Single-residue swaps in a nanobody designed against chorismate mutase

The target is chorismate mutase from an Actinomycetota bacterium.

Target sequence: MRAIRGAITVTEDTPDEVVSATRLMLEDIIARNDLLPDDMVSLIFTATGDVTSQFPAVAAREMGLLGVPLLCATEIPVPGSLPMCVRVMLHAYMPVDAEVSHSYLREAVRLRDDLVDGGDAGGSANL

Starting nanobody, numbered sequentially along the chain: EVQLVESGGGLVQAGESLRLSCAASGSTLSNVNAGWYRQPPGKQREGVAAILATGLTVYAESVKGRFAISKANAKNTVYLQMNSLRPEDTAVYYCKVLVGFDNYWGQGTQVTVSS

Predicted complex (target, then binder):
């Protein structure tokens, strides 16, 4: 079993934007990792405190992932952290030799340690 | 009651193509996940392809680039186009749909690929 990380920013706190952004992130994770729905074990979402209009998990329901257990939580409000951000931790069965491909979209690319250059938020321990 | 009927299986030579059909009744397929699974002789059933409610398609690595899943909502039918068939593709093929929280399975159709 492997864990896959995802993060995306929402452009505004509306139900439609929260759901559409979360769907983009989930579709990217599924496509990058060739995930069949029956191999998905759990989806754990977090949203920053400025995202209040809708549960990100609604996107998974609209994608038909009803058989996958879901949980939504509030992100720890660390000062200076990326605002308007939805994250997911996805657990799935994958081949032992498969490489996990994480999904960082829009402004959330700033959280991906292998894309950060120039020393502002470097290192794999950031998120 | 949701019912699924597979068809299109048979005996073919390696390198040939087949198209499987899964006709659904008792529910529409327009907003559900659907998929194809296969059980090779003496092995456990394995996932082959899925089409999500949004239209996103996903494939097992062993069939990627050779198989294509599609859905015709007007015919309430899911298809599996199988190209460049290999002897290891020999299996009973099942369609499955998830309606609400319940999985529904077809009876299966045999595909045999000879070398």
């Amino acid at each position: 079993m492997r864990a896959i990380r995802g993060a995306i920013t929402v452009t505004e706190d509306t139900p439609d934007e929260v759901v559409s952004a979360t769907r983009l992130m989930l579709e990217d994770i599924i496509a990058r990792n060739d995930l069949l729905p029956d191999d998905m074990v759990s989806l754990i979402f977090t949203a920053t405190g400025d995202v209040t209009s809708q549960f990100p998990a609604v996107a998974a329901r609209e994608m038909g992932l009803l058989g996958v257990p879901l949980l939504c939580a509030t992100e720890i409000p660390v000062p200076g952290s990326l605002p308007m951000c939805v994250r997911v931790m996805l657990h799935a069965y994958m081949p032992v030799d498969a490489e996990v491909s994480h999904s960082y979209l829009r402004e959330a690319v700033r959280l991906r340690d292998d894309l950060v250059d120039g020393g502002d938020a470097g290192g794999s321990a950031n998120l | 009651e949701v019912q699924l009927v597979e068809s299109g299986g048979g005996l073919v030579q390696a390198g040939e193509s087949l198209r499987l059909s899964c006709a659904a009744s008792g529910s529409t397929l327009s907003n559900v996940n659907a998929g194809w699974y296969r059980q090779p002789p003496g092995k456990q059933r394995e996932g082959v392809a899925a089409i999500l409610a949004t239209g996103l398609t996903v494939y097992a690595e062993s069939v990627k680039g050779r198989f294509a899943i599609s859905k015709a909502n007007a015919k309430n039918t899911v298809y599996l186009q199988m190209n460049s068939l290999r002897p290891e593709d020999t299996a009973v093929y099942y369609c499955k749909v998830l309606v609400g929280f319940d999985n529904y399975w077809g009876q299966g159709t045999q595909v045999t690929v000879s070398s």

All structures and effects described here are computed predictions, and none has been measured in the laboratory.

(1) The first mutant changes alanine 50 to glycine in CDR2, and the predicted effect is strongly negative. In the parent, the methyl group of Ala50 rests against the target's Pro37. Without it, the nanobody cannot be placed reliably on the target. Glycine probably leaves a gap beside the proline ring and may also loosen the backbone.

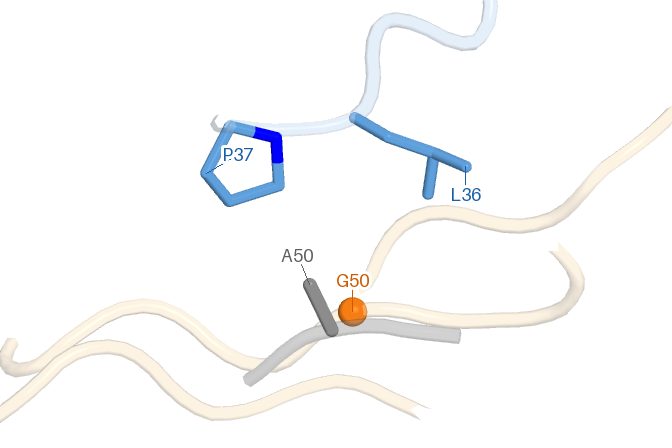
Alanine 50 to glycine beside target Leu36 and Pro37, with the old side chain in gray, the new one in orange and target residues in blue. These views use one predicted model apiece and draw its polar contacts as dashes; a bond that most other predictions lack is treated as absent in the text.

(2) Swapping leucine 56 to methionine in CDR2 improves the modelled interface. Leu56 lies against Glu27 and Ile30 on a target helix, and the longer, more flexible methionine keeps these contacts while extending to Ala31. The nanobody's Val58 also gains contact with target Ile30, although its Lys64 no longer presses against target Asp34. Fuller nonpolar coverage of the helix is the likely benefit. This mutant becomes the parent.

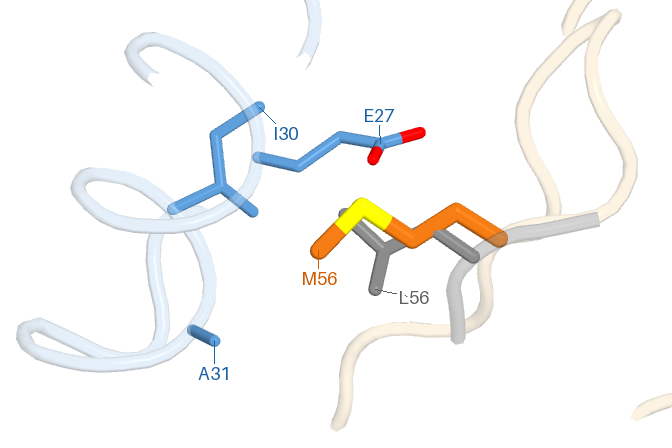
Leucine 56 to methionine, with target Glu27, Ile30 and Ala31.

(3) For tyrosine 59 to asparagine in CDR2, the predicted effect is positive. Both side chains only graze the target's Asp34, so their own contacts do not explain the gain. The nanobody's Lys64 recovers its close fit against Asp34, which suggests an indirect effect. Asn59 is carried forward alongside Met56.

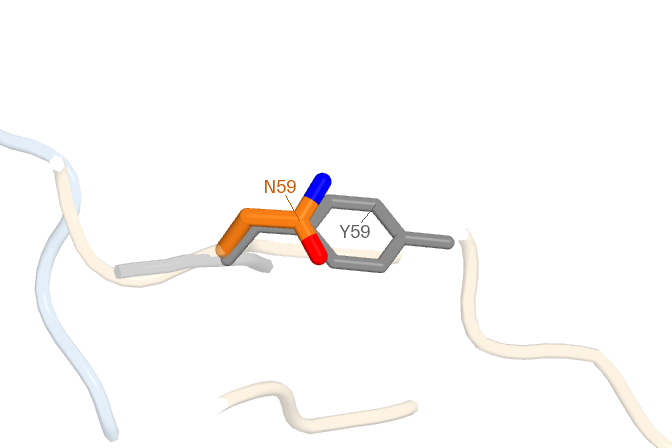
Tyrosine 59 to asparagine, with no target residue close enough to be drawn.

(4) With asparagine 33 to arginine in CDR1, the modelled interface deteriorates sharply. Asn33 sits against the target's Gly64 and forms a hydrogen bond to its backbone, whereas the mutant has no dependable binding geometry. Arginine is probably too long, or too costly to bury with its charge, this close to the target loop.

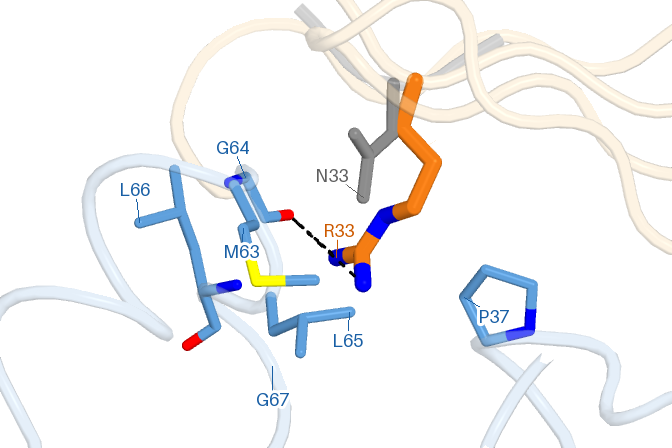
Asparagine 33 to arginine, with target Pro37 and the stretch from Met63 to Gly67.

(5) Changing methionine 56 to glycine in CDR2 has a large negative predicted effect. The swap removes the side chain that covers target Glu27, Ile30 and Ala31, and the arrangement of the complex becomes uncertain. Taken with the leucine result, this suggests that the helix needs a substantial nonpolar partner here.

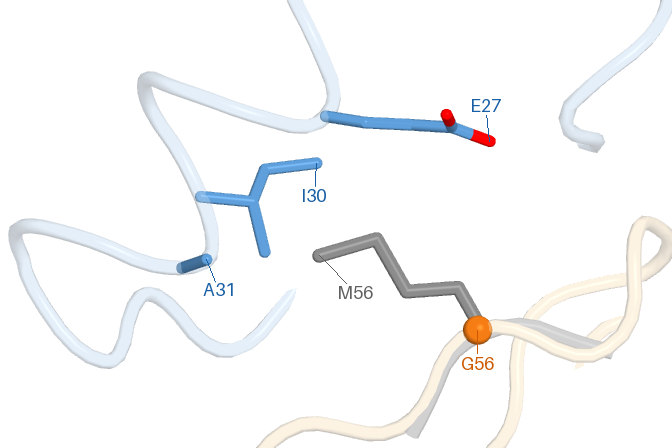
Methionine 56 to glycine, laid onto the parent's pose, with target Glu27, Ile30 and Ala31.

(6) The swap of alanine 50 to leucine in CDR2 makes the modelled interface deteriorate severely. The parent's alanine fits against the target's Pro37, but no trustworthy complex emerges with leucine. Although leucine is also nonpolar, its branched side chain probably needs more room than the site offers.

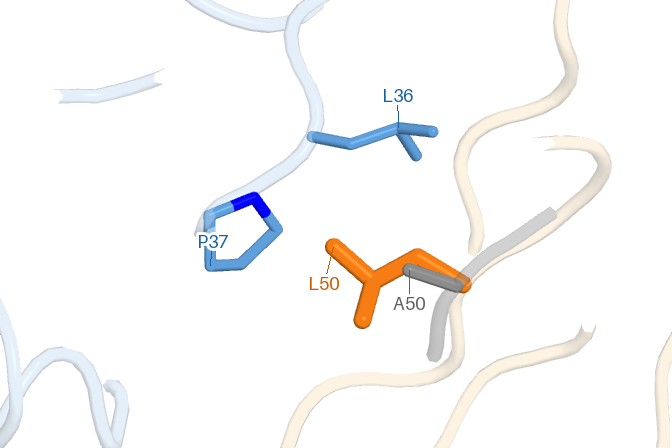
Alanine 50 to leucine, with target Leu36 and Pro37.

(7) For alanine 50 to phenylalanine, the predicted effect is strongly negative. Aromatic rings often stack well on proline, yet replacing the methyl group beside target Pro37 with a ring leaves the nanobody without a reliable placement. Since glycine, leucine and phenylalanine all fare much worse, the space appears closely matched to alanine.

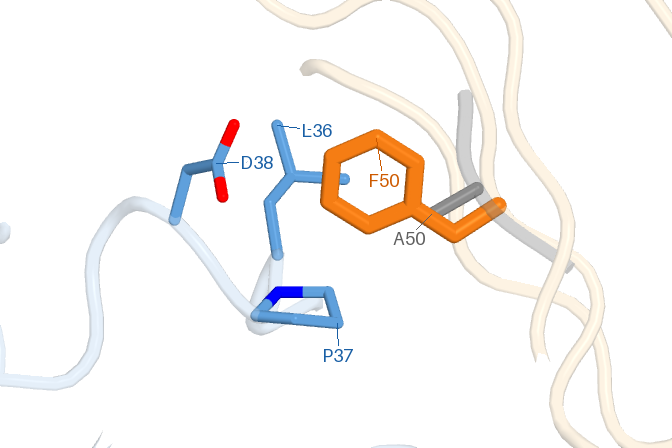
Alanine 50 to phenylalanine, with target Leu36, Pro37 and Asp38.

(8) Replacing glycine 100 with phenylalanine in CDR3 leaves the modelled interface essentially unchanged. Each residue makes only glancing contact with the target's Leu66. The added ring seems to find little surface to bury, and the parent keeps Gly100.

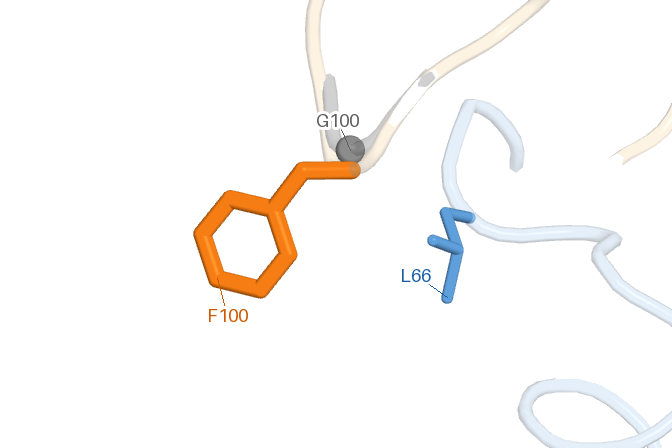
Glycine 100 to phenylalanine, with target Leu66.

(9) When the swap is lysine 96 to valine in CDR3, the modelled interface deteriorates greatly. Lys96 forms a salt bridge with the target's Asp38, which the short, uncharged valine cannot replace, and the mutant has no well-defined position on the target. The charge pair is probably an anchor, although this swap changes length as well as charge.

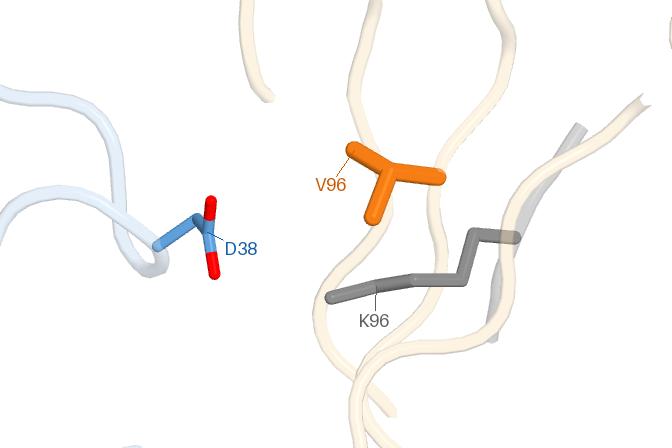
Lysine 96 to valine, with target Asp38.

(10) A strongly negative predicted effect follows from changing leucine 98 to arginine in CDR3. Leu98 brushes target Gly64, Leu66 and Gly67, while arginine keeps only the faint contact with Gly67. The backbone hydrogen bond between the nanobody's Ala53 and the target's Met63 is also lost. This uncharged loop offers arginine no obvious partner, and accommodating it may shift the neighboring interface.

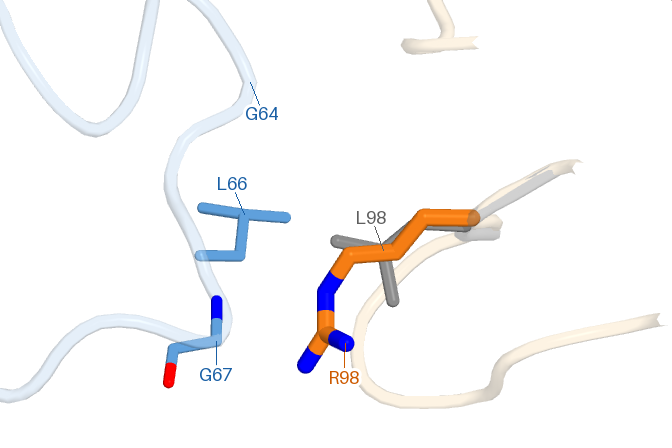
Leucine 98 to arginine, with target Gly64, Leu66 and Gly67.

(11) On swapping alanine 53 to aspartate in CDR2, the modelled interface deteriorates by a wide margin. Asp53 lies against the target's Met63 but lacks the backbone-to-backbone hydrogen bond that Ala53 makes with it. The nanobody's Val58 also loses contact with target Ile30. A carboxylate may be poorly tolerated beside a nonpolar methionine and near the target's acidic Glu62.

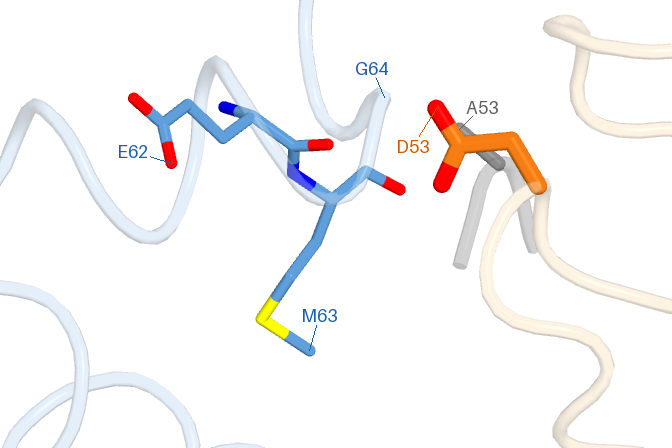
Alanine 53 to aspartate, with target Glu62, Met63 and Gly64.

(12) The change of asparagine 33 to leucine in CDR1 has a positive predicted effect. Leucine gives up the hydrogen bond to the backbone of target Gly64, but stays against that residue and also reaches Pro37. Elsewhere, the nanobody's Leu98 settles onto target Leu66. The added nonpolar contact apparently outweighs the lost bond. Leu33 joins Met56 and Asn59 in the parent.

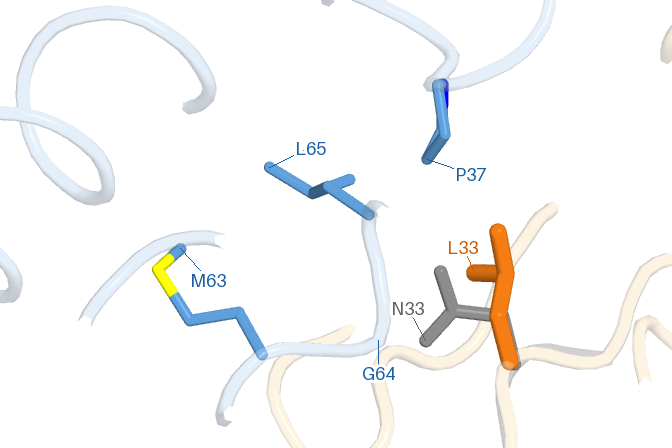
Asparagine 33 to leucine, with target Pro37, Met63, Gly64 and Leu65.

(13) With threonine 54 to tryptophan in CDR2, the predicted effect is strongly negative. Thr54 rests on the target's Met63. Tryptophan keeps that contact, adds one with target Arg23 and forms a hydrogen bond to the backbone of target Glu62. These gains do not account for the outcome, though the bulky ring may strain the fit of CDR2.

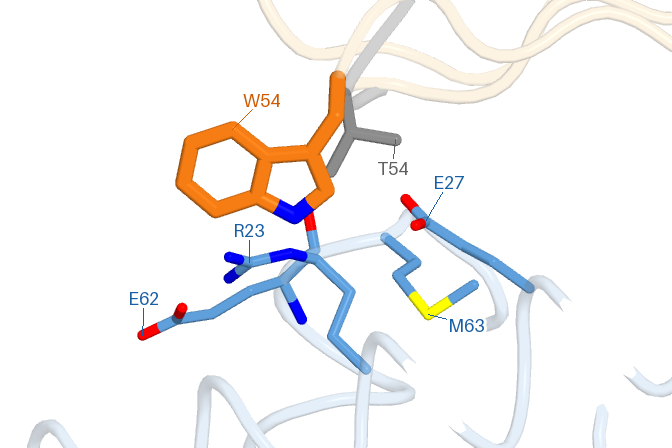
Threonine 54 to tryptophan, with target Arg23, Glu27, Glu62 and Met63.

(14) For phenylalanine 101 to isoleucine in CDR3, the predicted effect is neutral. The phenylalanine ring lies against the target's Leu66, whereas isoleucine only just reaches it. Close contact from this position therefore seems dispensable. The parent retains Phe101.

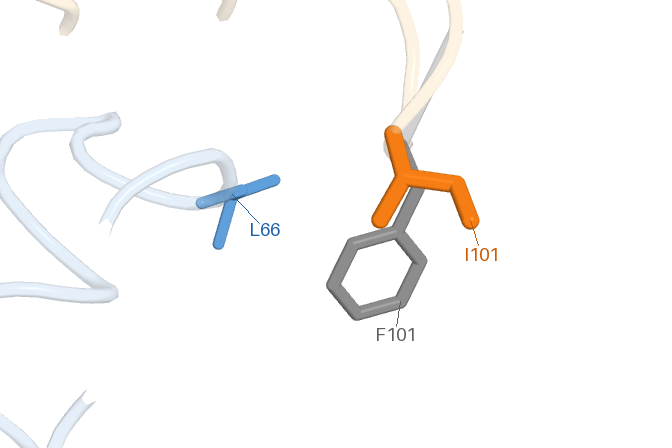
Phenylalanine 101 to isoleucine, with target Leu66.

(15) Swapping leucine 33 to valine in CDR1 makes no appreciable difference to the modelled interface. Valine contacts target Pro37 and Gly64 just as leucine does, so a somewhat shorter branched side chain appears sufficient. Leu33 stays in the parent.

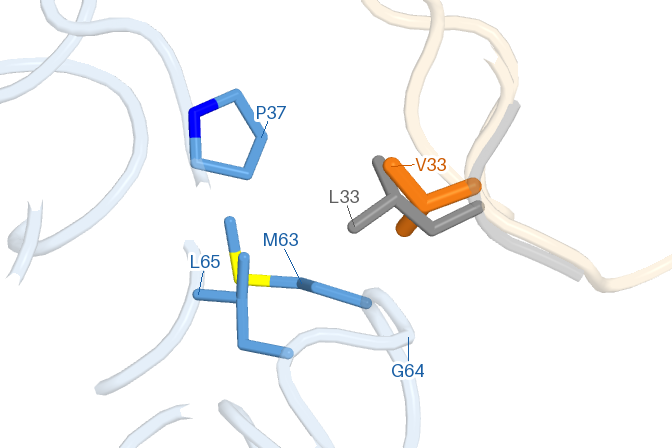
Leucine 33 to valine, with target Pro37, Met63, Gly64 and Leu65.

(16) With leucine 33 to glycine in CDR1, the modelled interface deteriorates. Leucine spans target Pro37 and Gly64, but glycine makes no lasting contact with the target, and the nanobody's Leu52 loses its hold on target Met63. A side chain of moderate size at position 33 probably both fills the space and supports the adjacent CDR2 contacts.

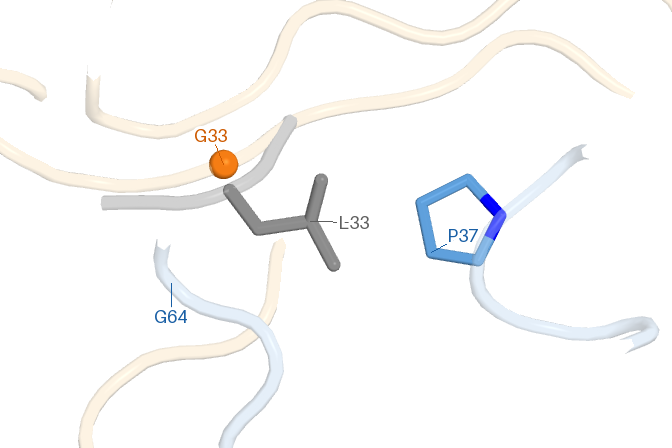
Leucine 33 to glycine, with target Pro37 and Gly64.

The best design overall carries three swaps: leucine 56 to methionine, tyrosine 59 to asparagine and asparagine 33 to leucine. Its interface is predicted with confidence and is far better than that of the starting nanobody.

Final sequence: EVQLVESGGGLVQAGESLRLSCAASGSTLSNVLAGWYRQPPGKQREGVAAILATGMTVNAESVKGRFAISKANAKNTVYLQMNSLRPEDTAVYYCKVLVGFDNYWGQGTQVTVSS

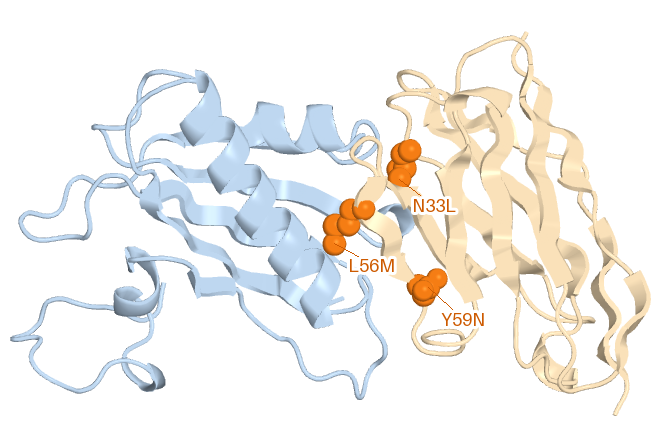
The whole final complex, with the target in pale blue, the nanobody in pale orange and side chains that differ from the start as orange spheres.

Against this target, the predictions favor nonpolar side chains of closely matched size. The target's Pro37 is covered by the nanobody's Leu33, Ala50 and Leu52. Position 50 does best with alanine, while position 33, which also meets target Gly64, takes leucine or valine. On the helix bearing target Glu27, Ile30 and Ala31, methionine at nanobody position 56 is preferred to leucine, and the nanobody's Val58 extends the contact from target Ile30 across Asp34, Leu35 and Leu36. Nanobody Leu52, Ala53 and Thr54 gather around target Met63, and Leu98 meets target Leu66.

The predictions also favor keeping several polar links: the salt bridge from nanobody Lys96 to target Asp38, and the backbone hydrogen bond from nanobody Ala53 to target Met63. The nanobody's Tyr37 adds a hydrogen bond to Asp38, and its Lys64 pairs with target Asp34 despite the like charge of nanobody Glu61 nearby, but these framework positions are untested. Asparagine is preferred to tyrosine at nanobody position 59, probably for indirect reasons, and positions 100 and 101 tolerate the swaps tried.

The nanobody changes to avoid, according to the predictions, are glycine at 33, 50 or 56, larger side chains at 50, tryptophan at 54, arginine at 33 or 98, aspartate at 53 and loss of the lysine at 96.